The target is a DUF302 domain-containing protein from Burkholderia gladioli, and the sequence here may be just one domain of it.

Target sequence: MNQAHSDALLSWQSSHDFAGTLAHLRGALADKGIRIFAEIDQAAAAADSGLKMPATVLILFGNPKAGTPVMLQHPLASVELPLRLVVRQAEDGSVRVDYLDAARLLERDYSVDDALLAPLARVPALLKAATTAN

Starting design, an 81-residue minibinder: MSLAEEVKEVAKEFKEKHNLKGVEVEGVLFEVNGKKNVYVSLRLPGGLSLVRVALYVDENALEIAKENLEELYEEYKALRQ

Co-folded model of the target and the binder:
């Protein structure tokens, strides 16, 4: 549990602007039948409190068919679900996607079997394909 | 009025129809790989949005936007119980 997130934390530059990155992610998740449970506009939330930050959206997403078996066999792993990614405007002008690789985290820290994690293990490639090139 | 503007208007009318004070309602037509899609959301105070995405809506964009907004409204009401 106190393992450094760096092993499971992925971050890459999108080839799209901020709005385009969101559009491609929303489209790719929907195309795979992956539900977006909620989005949190962190910059808007900060502004509501009189604080300023760069554009930052947290997307909570997942597929209950994949996540439910994990939670049933490993109830403590429920704190790590649903999946989450961040799209943010970086200081250097790039748009970045950050994703905590749940398959790696759940295997390492919760001893979840690879068979249960197989659907989750494909998520990084899906997100990268949606947001890089073209 | 373009289809994108009509989708936005559907969201505006939805907010008015249900008197959703303090909740922002959004409807967006967007294209990925040449296909038209719809994103709808209800954004609560504090930045939390309930979201639906529908792919390949084309001529059905307005009907699908309305249907998805009704589904989000049912979720919103459930959260307030």

The target's site comprises a helical face from Ala23 to Asp31, a strand from Arg35 to Asp41, and a short helical stretch beyond it. All structures and binding effects here are predictions from modelled interfaces, not measurements. Each round edits the binder and is compared with the best design so far, and edits carry forward only where stated.

## Round 1: positions 30 and 75

Leucine goes in place of Phe30, which rests on target Ala23, and valine in place of Glu75, which forms a salt bridge with target Arg35. Under this variant, interaction with the target is predicted to be disfavoured. No reliable pose emerges. Losing the charge pair is a possible cause, but the edits cannot be separated.

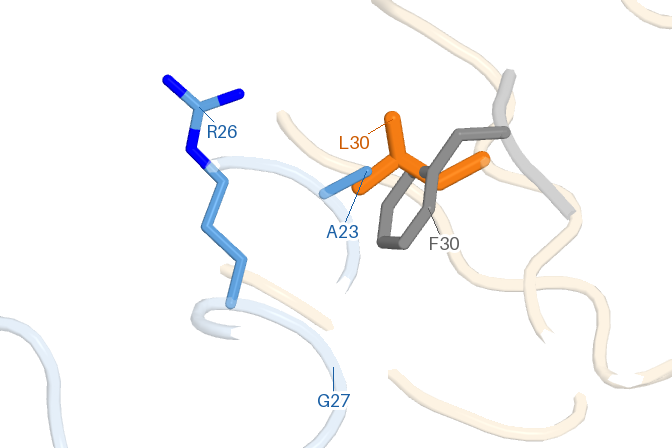
Leucine in place of Phe30 near target Ala23, Arg26 and Gly27, with the old side chain gray, the new one orange and target residues blue. Dashes in these pictures mark polar contacts in a single prediction; the description keeps to bonds found in a majority of the models.

## Round 2: positions 39 and 51

Histidine goes in place of Tyr39, which packs against and hydrogen bonds to target Arg26 and Glu39, and isoleucine in place of Val51, which touches target Ile36 and Glu39. Scored against the target, this variant shows a predicted loss in affinity. Its placement is uncertain. Histidine may fall short of tyrosine's partners, or isoleucine may crowd the target strand.

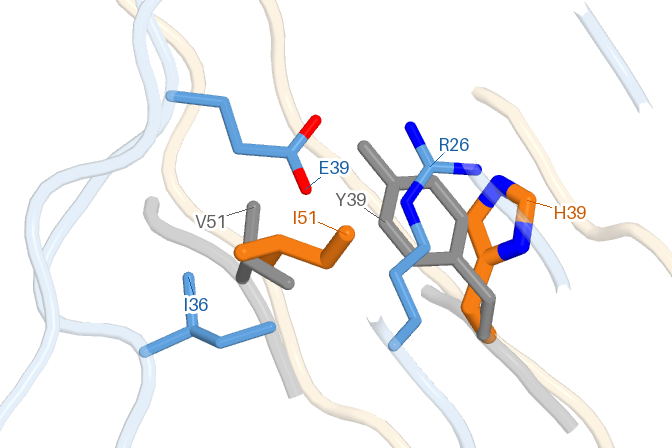
Histidine in place of Tyr39 and isoleucine in place of Val51, near target Arg26, Ile36 and Glu39.

## Round 3: position 27

Alanine goes in place of the binder's Gly27, which has no regular target contact. The modelled interface is plausibly as stable as before. Alanine also stays clear of the target, which probably explains the indifference.

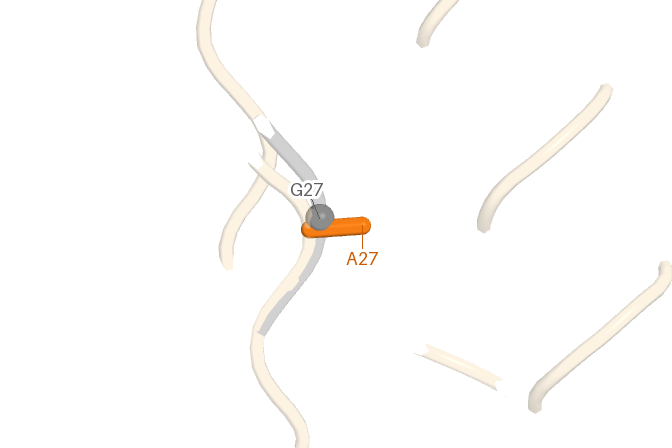
Alanine in place of binder Gly27, with no target residue near enough to draw.

## Round 4: positions 30 and 51

This round puts tryptophan in place of Phe30, which sits on target Ala23, and isoleucine in place of Val51, which meets target Ile36 and Glu39. Binding is expected to be disfavoured, and the pose is unresolved. Both edits add bulk. Isoleucine has now featured in two setbacks, which makes it suspect, although it is never tested alone.

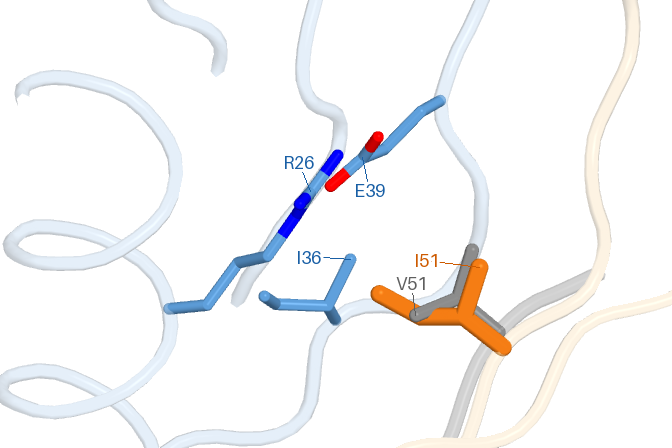
Isoleucine in place of Val51, near target Arg26, Ile36 and Glu39.

## Round 5: positions 30 and 55

Leucine goes in place of Phe30, the neighbour of target Ala23, and proline in place of Leu55, which lies against target Ala30 and Asp31. The result is a predicted gain in affinity, and both edits carry forward.

Leu30 packs on target Arg26, while Pro55 makes no lasting contact. Binder Lys35 now touches target Asp31 and binder Arg43 touches target Asp41, while binder Tyr39 and Ser49 stop packing on target Glu39. The sheet may be settling differently, but neither edit can claim the credit. Since Leu30 is tolerated here, losing Glu75 becomes the likelier problem in round 1.

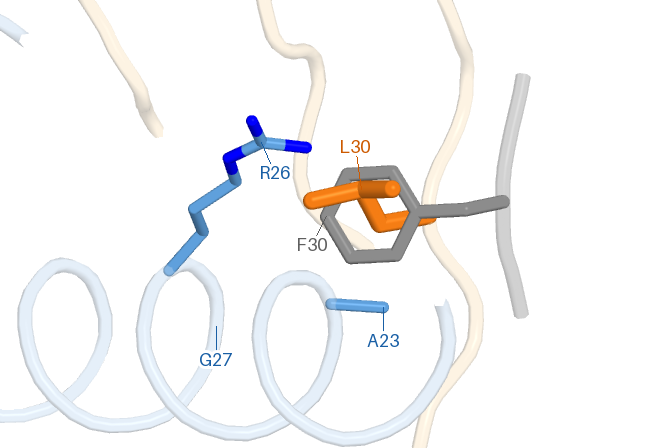
Leucine in place of Phe30, beside target Ala23, Arg26 and Gly27.

## Round 6: position 39

Glutamine goes in place of Tyr39, which hydrogen bonds to target Arg26 and Glu39 and packs on the arginine. The predicted interface is plausibly less stable. Gln39 keeps the Arg26 contacts but misses Glu39. Binder Lys35 also comes off target Asp31, and binder Arg43 loses its packing and salt bridge with target Asp41. The rigid tyrosine ring may help position the whole sheet.

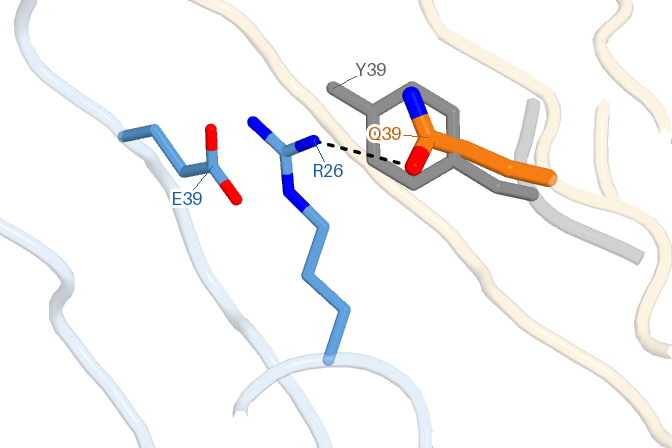
Glutamine in place of Tyr39, near target Arg26 and Glu39.

## Round 7: position 30

Proline goes in place of Leu30, which leans on target Arg26. Interaction with the target is predicted to be essentially unaffected, so leucine stays. Pro30 has no consistent contact, and binder Tyr39 loses its hydrogen bonds to target Arg26 and Glu39. Those bonds therefore look dispensable, suggesting that tyrosine's value lies more in its ring.

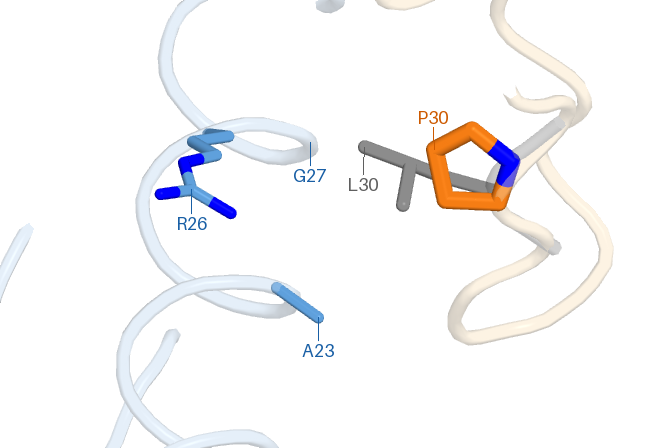
Proline in place of Leu30, near target Ala23, Arg26 and Gly27.

## Round 8: positions 32 and 55

Tryptophan goes in place of Val32, which touches target Ala23 and His24, and glutamate in place of Pro55, which is not steadily in contact. This variant shows a computed loss in affinity. Trp32 spreads across target His24, Gly27, Ala28, Asp31 and Ala130, while Glu55 finds no partner. The large ring may disturb the fit despite touching more surface, or the added acid may be unwelcome near target Asp31.

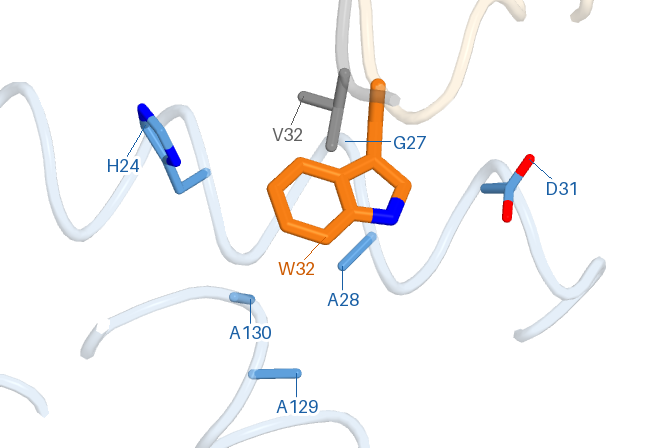
Tryptophan in place of Val32, with the old binder laid onto the new pose, near target His24, Gly27, Ala28, Asp31 and Ala130.

## Round 9: positions 49 and 75

Threonine goes in place of Ser49, whose backbone hydrogen bonds to that of target Glu39, and arginine in place of Glu75, the salt-bridge partner of target Arg35. The interface is predicted to be far less stable, and no dependable pose is found. Reversing the charge could turn attraction to Arg35 into repulsion, consistent with round 1, though threonine's branch might also hinder strand pairing.

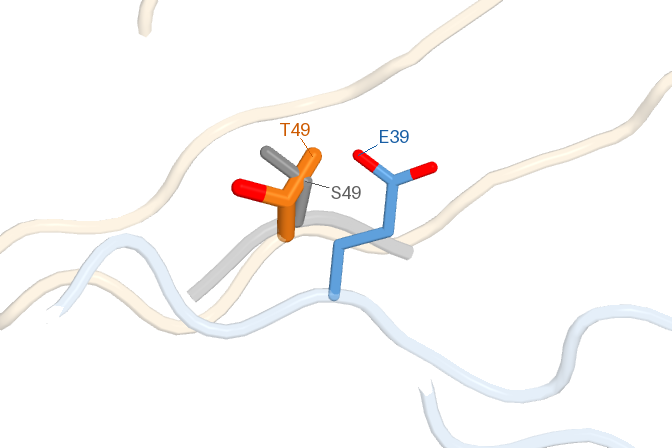
Threonine in place of Ser49, beside target Glu39.

## Round 10: positions 35 and 52

Methionine goes in place of Lys35, which touches target Asp31, and proline in place of Arg52, which sits near the like-charged target Arg35. Binding is predicted to be strongly disfavoured. The binder cannot be placed with confidence. Proline lacks a backbone NH and may distort the strand lying along the target, while methionine removes a positive charge beside an acid.

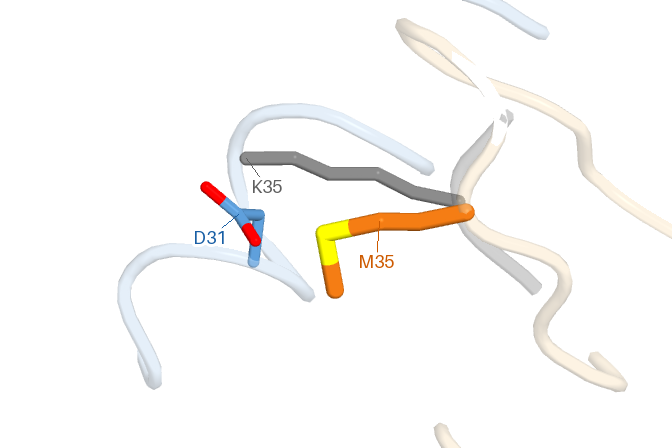
Methionine in place of Lys35, beside target Asp31.

## Round 11: positions 35 and 39

Here tyrosine goes in place of Lys35, next to target Asp31, and arginine in place of Tyr39, which engages target Arg26 and Glu39. The variant shows a large predicted loss in affinity, with no trustworthy pose. Arg39 would bring a positive charge up against target Arg26, but the loss of Lys35, shared with round 10, could matter too.

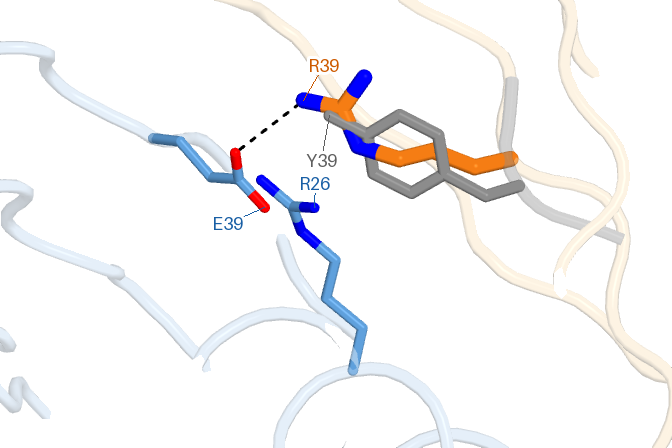
Arginine in place of Tyr39, near target Arg26 and Glu39.

## Round 12: position 49

Aspartate goes in place of Ser49, which pairs with target Glu39 through the backbone. The modelled interface is plausibly less stable. Asp49 keeps the pairing, but its side chain now packs against Glu39, acid beside acid, and binder Arg43 stops packing on target Asp41. Charge repulsion is the likely reason.

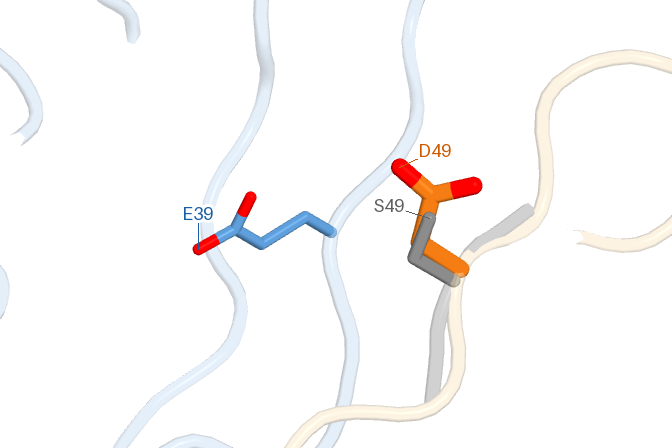
Aspartate in place of Ser49, beside target Glu39.

## Round 13: position 37

Tyrosine goes in place of Asn37, which hydrogen bonds to target Asp31. Under this variant, interaction with the target is predicted to be strongly favoured, and the edit carries forward.

Tyr37 still hydrogen bonds to Asp31 and also packs on target Gly27, Ala30 and Asp31, while binder Lys35 gives up its packing there. Glycine and alanine leave a shallow, open patch on the helix, which a flat ring probably covers much better than asparagine can.

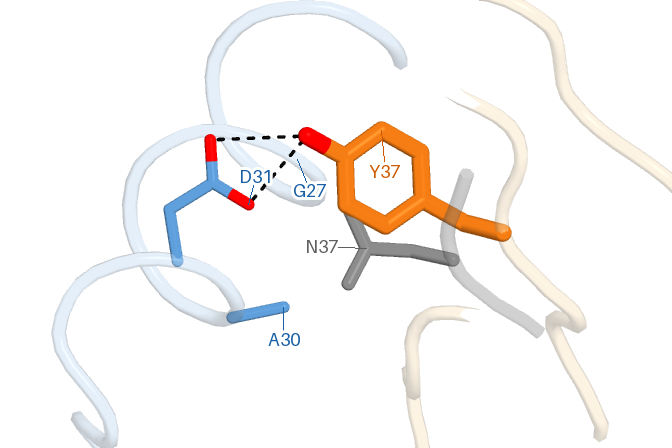
Tyrosine in place of Asn37, against target Gly27, Ala30 and Asp31.

## Round 14: positions 52 and 53

Lysine goes in place of Arg52, near target Arg35, and leucine in place of Val53, which packs on target Arg26 and Ala30. These conservative edits bring a large computed loss in affinity. Lys52 has no persistent contact, Leu53 keeps valine's partners, and binder Tyr37 stops packing on target Asp31. Leucine may nudge the tyrosine aside, but the contacts hardly explain so big a drop.

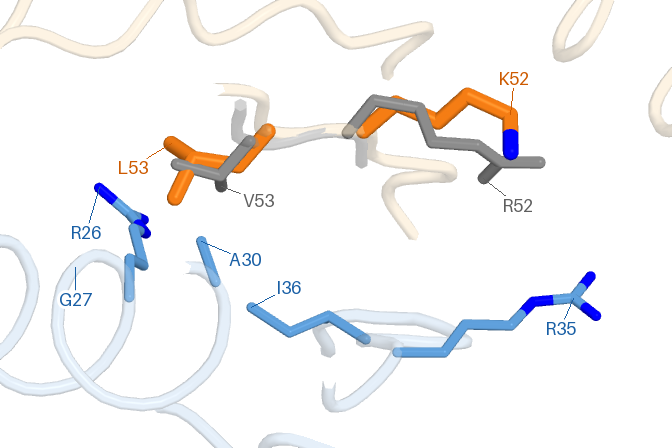
Lysine in place of Arg52 and leucine in place of Val53, near target Arg26, Ala30, Arg35 and Ile36.

## Round 15: positions 28 and 30

Arginine goes in place of Val28, which has no regular target contact, and phenylalanine in place of Leu30, which by now only grazes target Arg26. The predicted interface is plausibly more stable, and both edits carry forward.

Phe30 is back on target Ala23, and binder Lys35 again touches target Asp31. Binder Tyr39 loses its hydrogen bond to target Glu39, and binder Leu48 leaves target Ile40. Arg28 sits near target Arg26, an unpromising match of charges, so the restored ring is the easier explanation, though this pair does not isolate it.

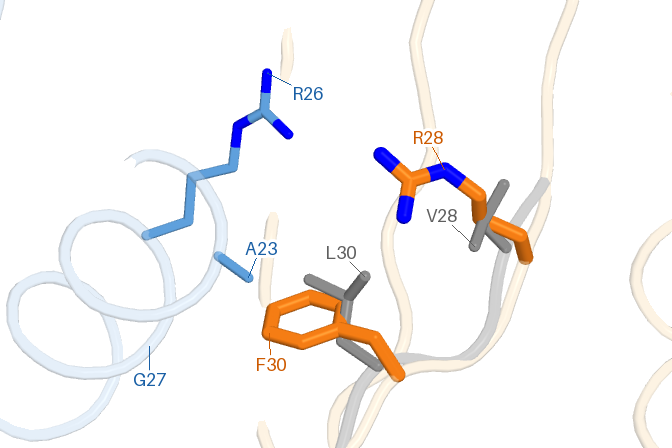
Phenylalanine in place of Leu30 and arginine in place of Val28, near target Ala23, Arg26 and Gly27.

## Round 16: position 55

Alanine goes in place of Pro55, which just brushes target Ala30. Binding is expected to be about unaffected, so proline stays. Ala55 makes no steady contact, suggesting that proline's ring offers nothing special here.

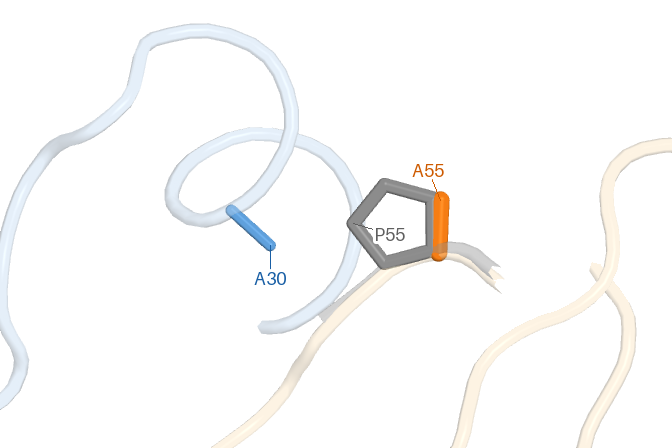
Alanine in place of Pro55, near target Ala30.

## Round 17: positions 28 and 43

Threonine goes in place of Arg28, near target Arg26, and lysine in place of Arg43, which forms a salt bridge with target Asp41. There is no appreciable change in predicted affinity, and neither edit is kept. Neither new residue holds a target contact. Both arginines may be dispensable, or relieving one repulsion may offset losing the bridge.

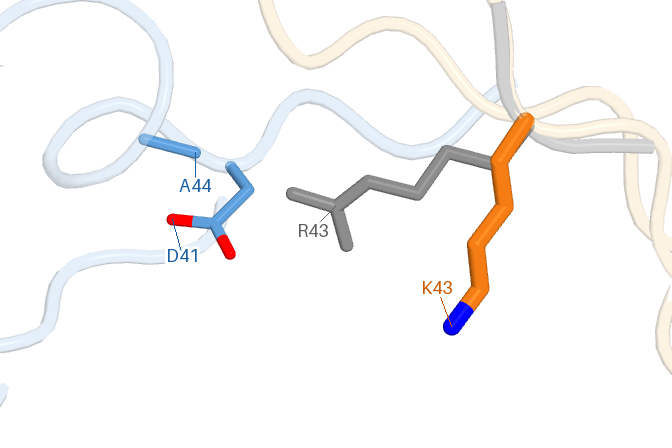
Lysine in place of Arg43, near target Asp41 and Ala44.

## The resulting design

The best design overall comes from round 15. It has a confidently modelled interface and is predicted to bind far better than the start. Its net edits are arginine in place of Val28, tyrosine in place of Asn37 and proline in place of Leu55.

Final sequence: MSLAEEVKEVAKEFKEKHNLKGVEVEGRLFEVNGKKYVYVSLRLPGGLSLVRVAPYVDENALEIAKENLEELYEEYKALRQ

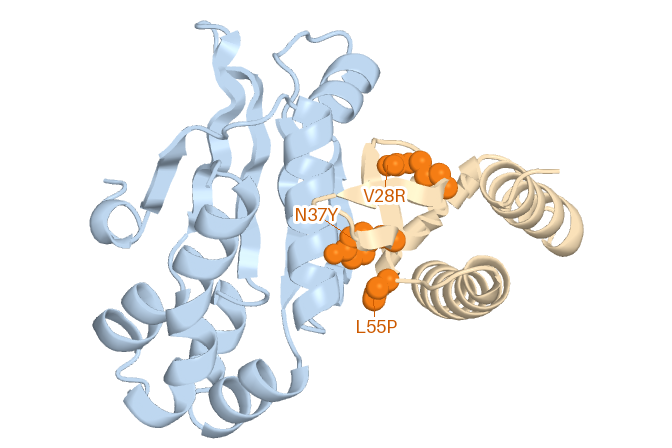
The final complex, with the target pale blue, the binder pale orange and side chains that differ from the start as orange spheres.

## What this target wants

The predictions favour a binder sheet that pairs with the target's strand and covers the adjoining helix. The backbones of binder Gly47 and Ser49 hydrogen bond to target Asp41 and Glu39, and position 49 does best small and neutral.

Against the helix, they favour aromatic rings. The clearest case is binder Tyr37, over target Gly27, Ala30 and Asp31. Binder Tyr39 on target Arg26 beats glutamine, and binder Phe30 on target Ala23 appears useful but replaceable. Binder Lys35 opposite target Asp31 and binder Glu75 opposite target Arg35 look worth keeping, as do the compact valines at 32, 51 and 53, although all were changed only alongside other edits.

The things to avoid are an acid at binder position 49 and, more tentatively, extra bulk at those valines, a positive charge at 39 or 75, and replacing Arg52. Binder positions 27, 28, 43 and 55 seem more forgiving of modest changes.